# Substitutions in a minibinder against a Rhizobium etli MPN domain

Our target is the MPN domain of the UPF0758 protein RHECIAT_CH0001935 from Rhizobium etli.

Target sequence: VLSSWSSVIQYCHAAMAHETREQFRILFLDKRNVLIADEVQGRGTVDHTPVYPREVVKRALELSATAIILVHNHPSGDPTPSRADIDMTKVIIEAAKALDITVHDHIIIGKDGHVSLKGLKLI

Starting binder, our first template: SNEAARFARLLAERMKELLLPVLQVMDRGDDPEEIQRLKRRIKRYLNMLRQQGHYGLADRYYRVFVLLFGFDPEFHRIVEQN

The two are predicted to dock like this:
């Protein structure tokens, strides 16, 4: 159960911090922010995992989610967002907002820490 | 008003109902005529919204369509006419 921001971070770090490949994960939530699904969306075969906004939107609609949290890890251990991470997140936010789906944040998991795109005001 | 908000939610629900089949068929990647047929249902819905005076909403939904599916010459007319 994800009852606080700290709990979300701990959960994601435990699941992803030591993965050797980039992995994109989505937490799908209902109106009460109860977790309804936790899904890994594609895994990279090289240094990058392609994530497609239409896949994110498709799953949110299939699950009747009203909110999501985007999460991925950087196998390097450095959670610094790339421009691609920021741009992809903004596309998802724009599409989701028009469909009454809230993107709460995009969290990037490193080896010893994490970054919140919303906390950095990048989104 | 409360009635306007409920109506807006109905319009959003209809847009979601139209989008999902396109997203699902495109995920499979093997039926281009089905994809175009389903996209045309969205075009008809956006045209209906414009006929009812909901121009801003139609523009917003068209922008979502482009963000998800890319530019489609069949649909570009909707944006350029307003």
């Amino acid at each position: 159960v994800l009852s606080s921001w700290s709990s979300v971070i701990q959960y994601c770090h435990a699941a992803m911090a030591h993965e050797t490949r980039e992995q994109f994960r989505i937490l799908f939530l209902d109106k009460r922010n109860v977790l309804i699904a936790d899904e890994v969306q594609g895994r990279g075969t090289v240094d990058h995992t392609p994530v497609y906004p239409r896949e994110v939107v498709k799953r949110a609609l299939e699950l009747s989610a009203t909110a999501i949290i985007l999460v991925h890890n950087h196998p390097s251990g450095d959670p610094t967002p790339s421009r691609a991470d920021i741009d992809m997140t903004k596309v998802i936010i724009e599409a989701a907002k028009a469909l009454d789906i809230t993107v709460h944040d995009h969290i990037i998991i490193g080896k010893d820490g994490h970054v919140s795109l919303k906390g950095l005001k990048l989104i | 008003s409360n009635e306007a908000a409920r109506f807006a939610r109905l319009l959003a629900e209809r847009m979601k109902e139209l989008l999902l089949p396109v997203l699902q068929v495109m995920d499979r990647g093997d039926d281009p005529e089905e994809i175009q047929r389903l996209k045309r249902r969205i075009k008809r819905y956006l045209n209906m919204l414009r006929q009812q005076g909901h121009y801003g909403l139609a523009d917003r939904y068209y922008r979502v369509f482009v963000l998800l599916f890319g530019f489609d010459p069949e649909f570009h007319r909707i944006v350029e006419q307003n």

Every structure and outcome here is computed rather than measured, and comes from comparing predicted interfaces.

## Variant 1

We begin with L23→I/R63→A. On the binder's first helix, L23 lies against target R54, V57 and K58; on its third, R63 touches target E94.

The pair is computed to be strongly unfavorable, and the binder has no reliable placement. Alanine may be too short to reach E94, but we cannot separate the two substitutions.

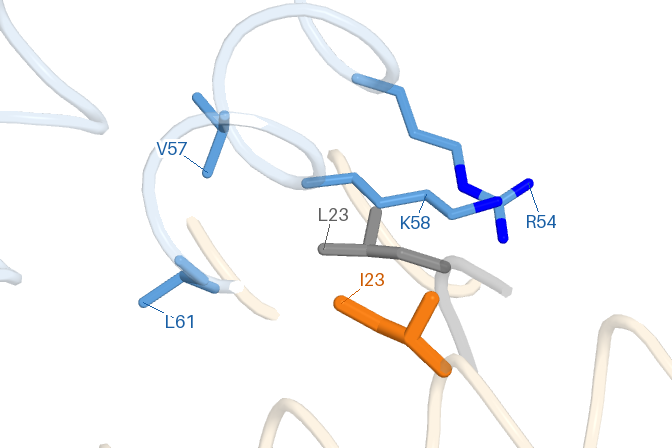
L23→I beside target R54, V57, K58 and L61, with the old side chain gray, the new one orange and target residues blue. Dashes in these pictures mark polar contacts in a single prediction; the discussion ignores those that don't recur across predictions.

## Variant 2

Next comes L20→H/L23→W/D27→Y, all on helix 1. Binder L20 touches target L61 and E62, L23 covers target R54, V57 and K58, and D27 forms a salt bridge with that lysine.

This variant is predicted to bind far worse. Its position is uncertain; perhaps three rings fit poorly where two leucines and a small acid sat.

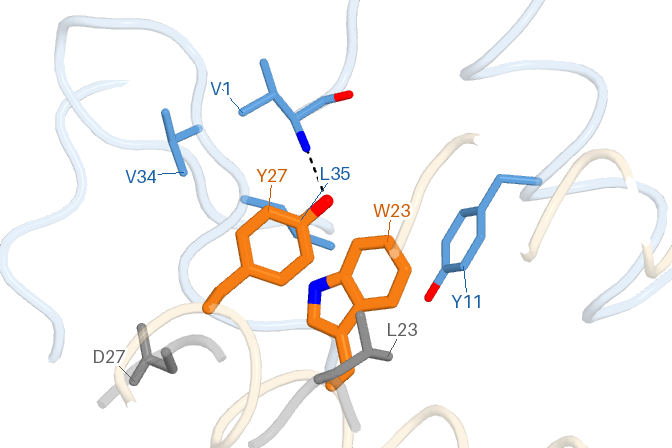
D27→Y/L23→W with target V1, Y11, V34 and L35, the old binder overlaid on the new pose.

## Variant 3

Now take A12→N/L20→G/R60→V/Y61→I. Binder A12 grazes target D100, and L20 meets target L61 and E62. Binder R60 rests on target A98, which Y61 only brushes.

The result is far inferior by the score, with no dependable interface. Glycine removes the leucine side chain and tends to loosen helices, making it one plausible contributor.

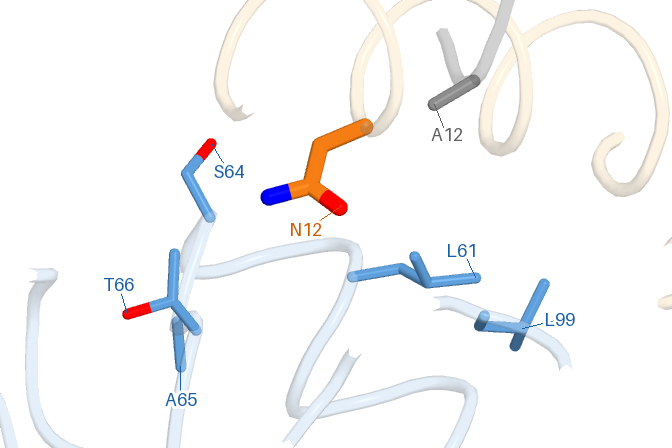
A12→N with target L61, S64, A65, T66 and L99, the old binder overlaid on the new pose.

## Variant 4

R60→W/V64→Y changes two helix 3 residues that touch target A98 and A95, respectively.

These substitutions are expected to reduce affinity sharply, and no clear binding mode emerges. The target's alanines probably let the helix approach closely, leaving little room for two large rings.

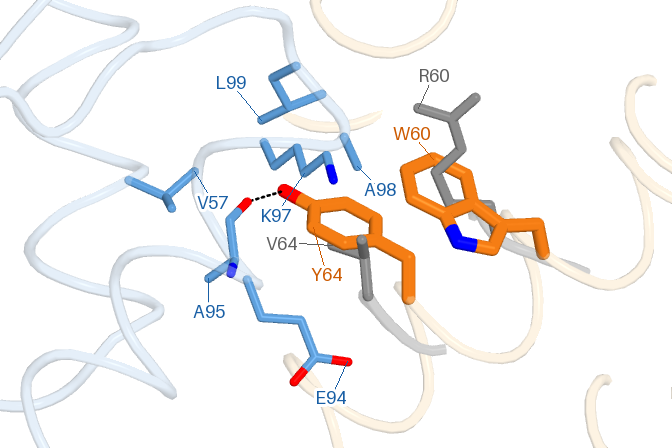
R60→W/V64→Y near target V57, E94, A95, A98 and L99.

## Variant 5

Consider A12→K/D27→E/R63→H. Binder A12 grazes target D100, D27 pairs with target K58 while sitting near E55, and R63 touches target E94.

The set is predicted to be harmless but no help, so the template stays. Binder K12 forms a salt bridge with D100, E27 keeps the bridge to K58, and H63 hydrogen-bonds to E94. Binder L20 loses target L61, which may offset any gain.

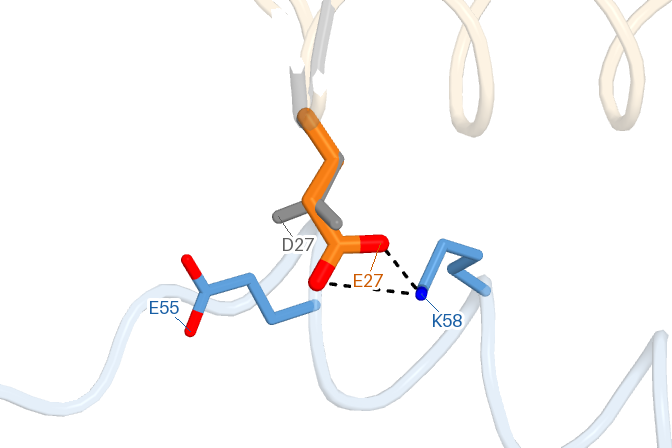
D27→E beside target E55 and K58.

## Variant 6

In D27→R/K43→A, we reverse the charge that sits by target K58 and E55, and shorten a helix 2 lysine with no steady target contact.

This variant is predicted to bind better and becomes the template. Binder R27 forms a salt bridge with target E62, despite lying near target R59, and binder R9 and A12 pick up target D100 and L99. A positive charge plausibly suits the nearby glutamates, although A43, still out of contact, could contribute indirectly.

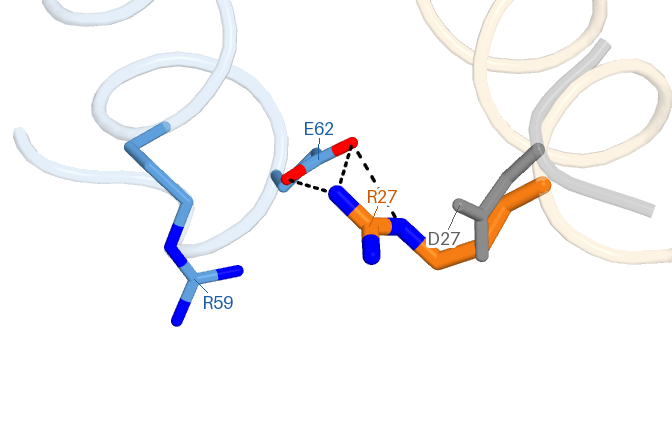
D27→R with target R59 and E62, the old binder overlaid on the new pose.

## Variant 7

Here we have K16→R/L23→I/Y61→L/E80→Y. Binder K16 touches target L61 and L99 and hydrogen-bonds to the L99 backbone. Binder L23 now meets target K58 and L61, Y61 meets target A98, and E80, on helix 4, has no steady partner.

The combination is computed to be favorable, and we carry all four forward. Binder R16 and L61 preserve the old contacts, I23 adds target E62, and Y80 stays unengaged. Binder R27 also gains a bridge to target E55, and L68 a backbone hydrogen bond to target K58, suggesting a better-seated binder overall.

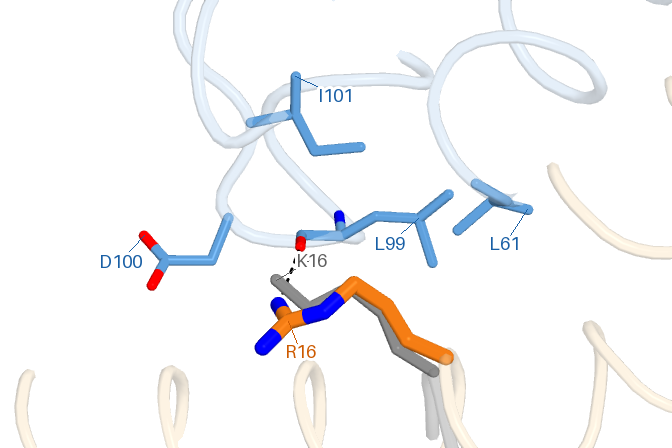
K16→R beside target L61, L99, D100 and I101.

## Variant 8

R16→K/L20→H/L61→Y restores two earlier residues and replaces the leucine touching target E62. Binder R16 holds target L61 and L99, while binder L61 touches target A98.

Predicted binding is much worse. The restored residues keep those contacts, but H20 only skims target L61, and binder L19 loses target L61 and L99. The more polar histidine may disturb this hydrophobic patch, though the reversions could also cost something.

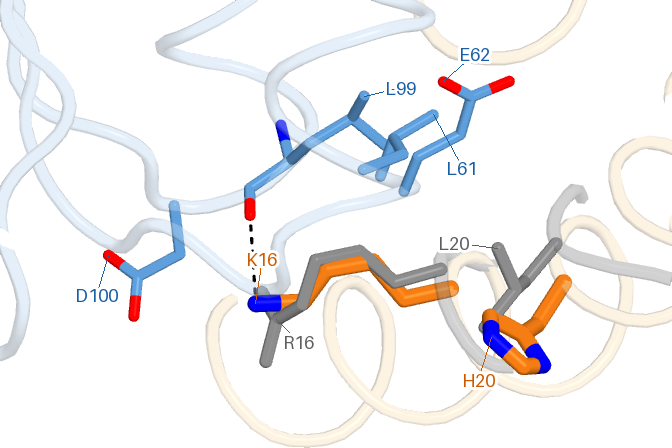
R16→K/L20→H beside target L61, E62, L99 and D100.

## Variant 9

Now look at I23→E/R27→N/R63→N/L68→E. Together, binder I23 and L68 cover target R54, V57, K58, L61 and E62. Binder R27 bridges to target E55 and E62, and R63 to target E94.

This set is predicted to be very harmful, leaving no trustworthy pose. The likely cost is putting charges onto nonpolar contact surfaces while also giving up salt bridges.

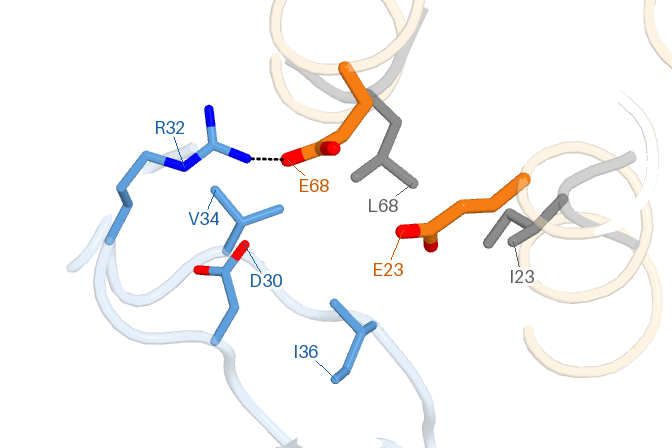
I23→E/L68→E with target D30, R32, V34 and I36, the old binder overlaid on the new pose.

## Variant 10

R27→K/L68→D replaces the arginine paired with target E55 and E62, and the leucine against target R54, V57 and K58.

Affinity is expected to fall steeply, and the binder cannot be placed with confidence. Since lysine keeps the positive charge, aspartate is the likelier cause. Despite its basic residues, this target patch seems to offer mainly valine and the hydrocarbon stems of arginine and lysine.

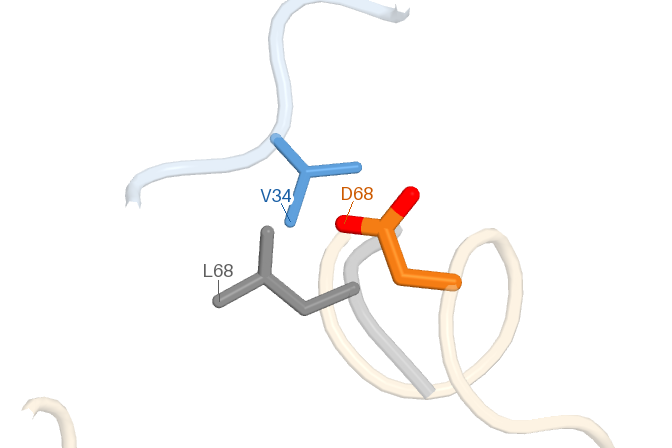
L68→D with target V34, the old binder overlaid on the new pose.

## Variant 11

A4→E/E13→A/E17→P alters three helix 1 positions without steady target contacts.

The variant is level with the template by the score, so we leave it behind. None of the new residues engages the target, and proline, usually disruptive within a helix, shows no net cost here.

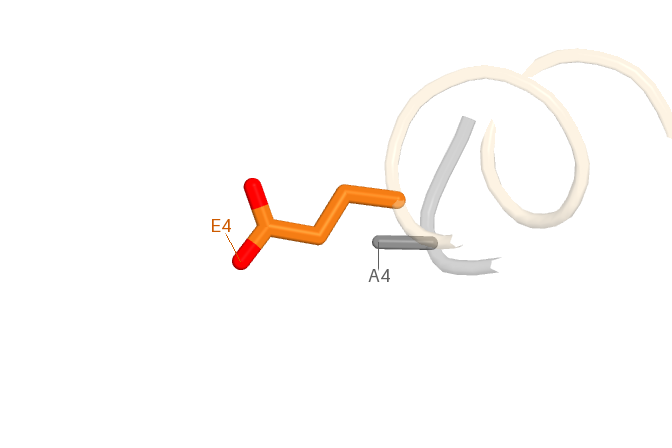
A4→E, with no target residue close enough to draw.

## Variant 12

L11→A/M26→E/F71→Y changes two residues on helix 1 and one in a loop, none in steady contact with the target.

It is slightly superior by the score and becomes our template. Binder E26 forms a salt bridge with target K58, the former partner of D27, while A11 and Y71 stay out of contact. That bridge may explain the small gain, though it is not tested alone.

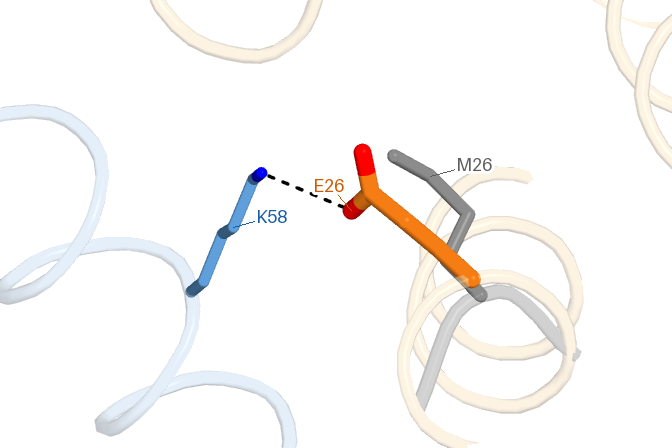
M26→E beside target K58.

## Variant 13

P21→A/V25→A/P32→A/Y45→F spans helices 1 and 2, again at positions lacking a lasting target partner.

The effect is computed to be neutral, and the template stands. The new side chains make no steady contacts either, and any helix stabilization from removing prolines goes unrewarded.

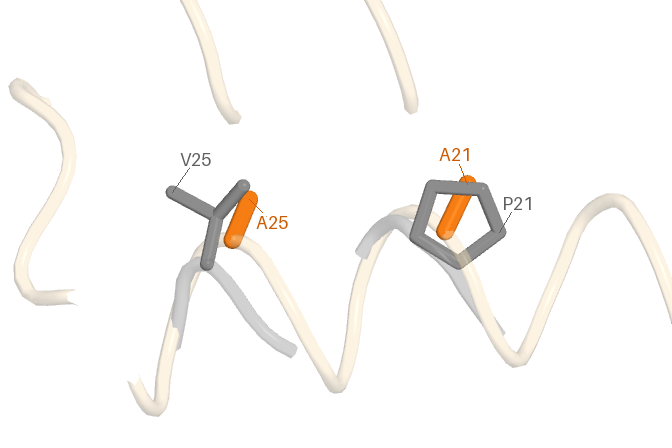
P21→A/V25→A, with no target residue close enough to draw.

## Variant 14

With L67→F/F75→V/Q81→R, we return to helix 3, where binder L67 touches target R54 and V91. The other two positions lie off the interface.

Predicted binding hardly changes, so we keep the template. Binder F67 additionally reaches target P53, V57 and A95, but V64 loses A95 and R63 loses its bridge to target E94. The ring seems to trade its neighbors' contacts for its own.

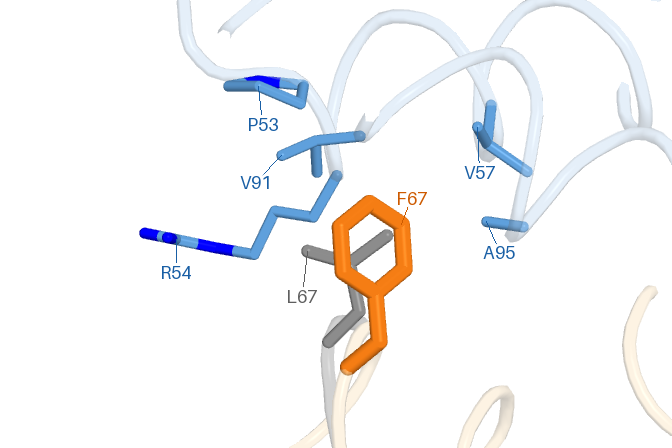
L67→F among target P53, R54, V57, V91 and A95.

## Variant 15

E17→P/D31→S/F75→V affects helix 1, a loop and helix 4, all at sites without steady target contact.

Affinity is expected to stay about the same, and nothing is carried forward. The new residues remain unengaged. Binder R16 gains a hydrogen bond to the backbone of target A65 but loses packing against L99, perhaps an even exchange.

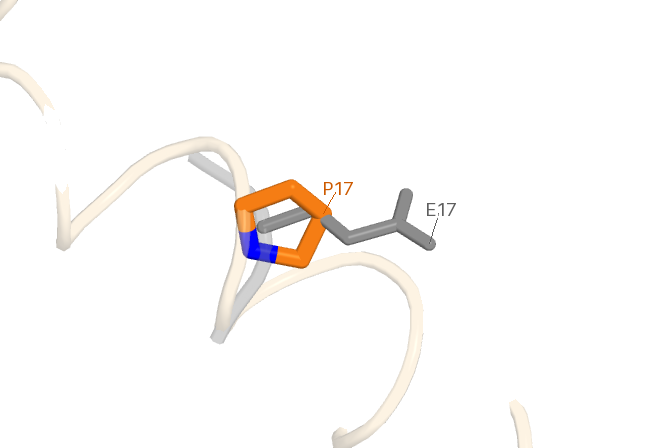
E17→P, with no target residue close enough to draw.

## Variant 16

F7→I/Y45→F/F75→V replaces three binder aromatics, none consistently touching the target.

These substitutions are predicted to be harmless, without displacing the template. All three positions stay off the interface, which probably explains the tolerance.

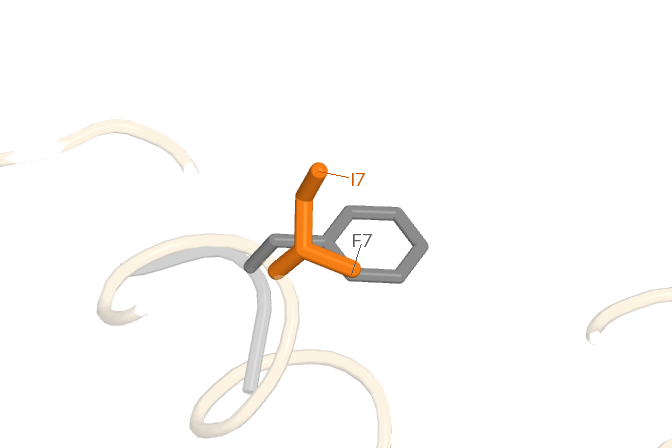
F7→I, with no target residue close enough to draw.

## Variant 17

R60→I/V64→Y/L67→W/L68→Y remodels the face of helix 3. In order, the old residues brush target A98, touch A95 and L99, meet R54 and V91, and cover R54, V57 and K58.

The change is computed to be highly unfavorable. Binder Y64 and W67 reach more target residues, but Y68 gives up target V57 and the backbone hydrogen bond to K58, and helix 1 loses packing against target D100. The added bulk may keep both helices from seating together.

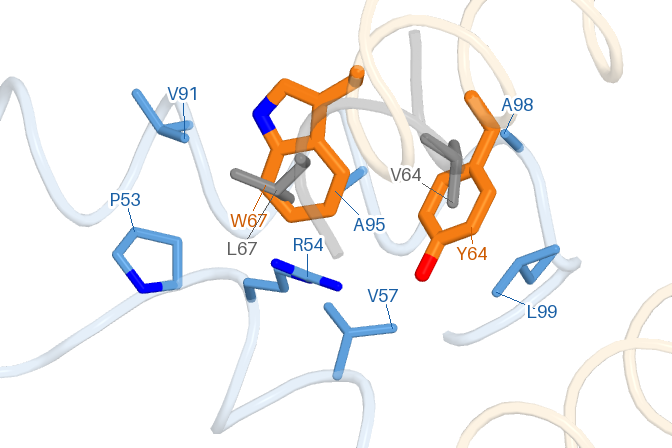
V64→Y/L67→W among target P53, R54, V57, V91, A95, A98 and L99.

## What this target wants

Variant 12 is the overall best and is predicted to bind far better than the start. It carries L11→A/K16→R/L23→I/M26→E/D27→R/K43→A/Y61→L/F71→Y/E80→Y.

Final sequence: SNEAARFARLAAERMRELLLPVIQVERRGDDPEEIQRLKRRIARYLNMLRQQGHYGLADRLYRVFVLLFGYDPEFHRIVYQN

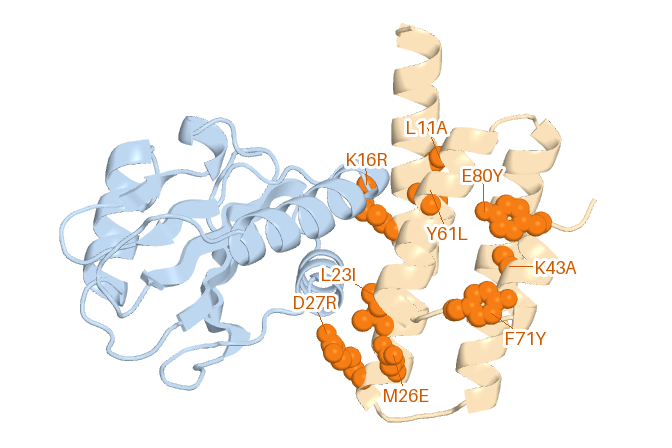
The final complex, with the target pale blue, the binder pale orange and side chains that differ from the start as orange spheres.

The predictions favor an aliphatic face spread over two binder helices. On helix 1, L19, L20 and I23 cover target K58, L61, E62 and L99. On helix 3, L61, V64, L67 and L68 cover target R54, V57, K58, V91, A95, A98 and L99.

Around that face, they favor a long basic side chain at binder position 16 to reach the backbone of target L99, and matched charges: arginine at 27 for target E55 and E62, and, more tentatively, glutamate at 26 for target K58. Binder position 63 appears to suit a partner for target E94, either arginine or histidine.

They disfavor combinations that replace binder L20 with glycine or histidine, put acids at 23 or 68, or crowd helix 3 with several large rings, although phenylalanine at 67 is tolerated. Substitutions confined to positions off the interface do little. Because every variant changes several residues, these preferences remain inferences from combinations.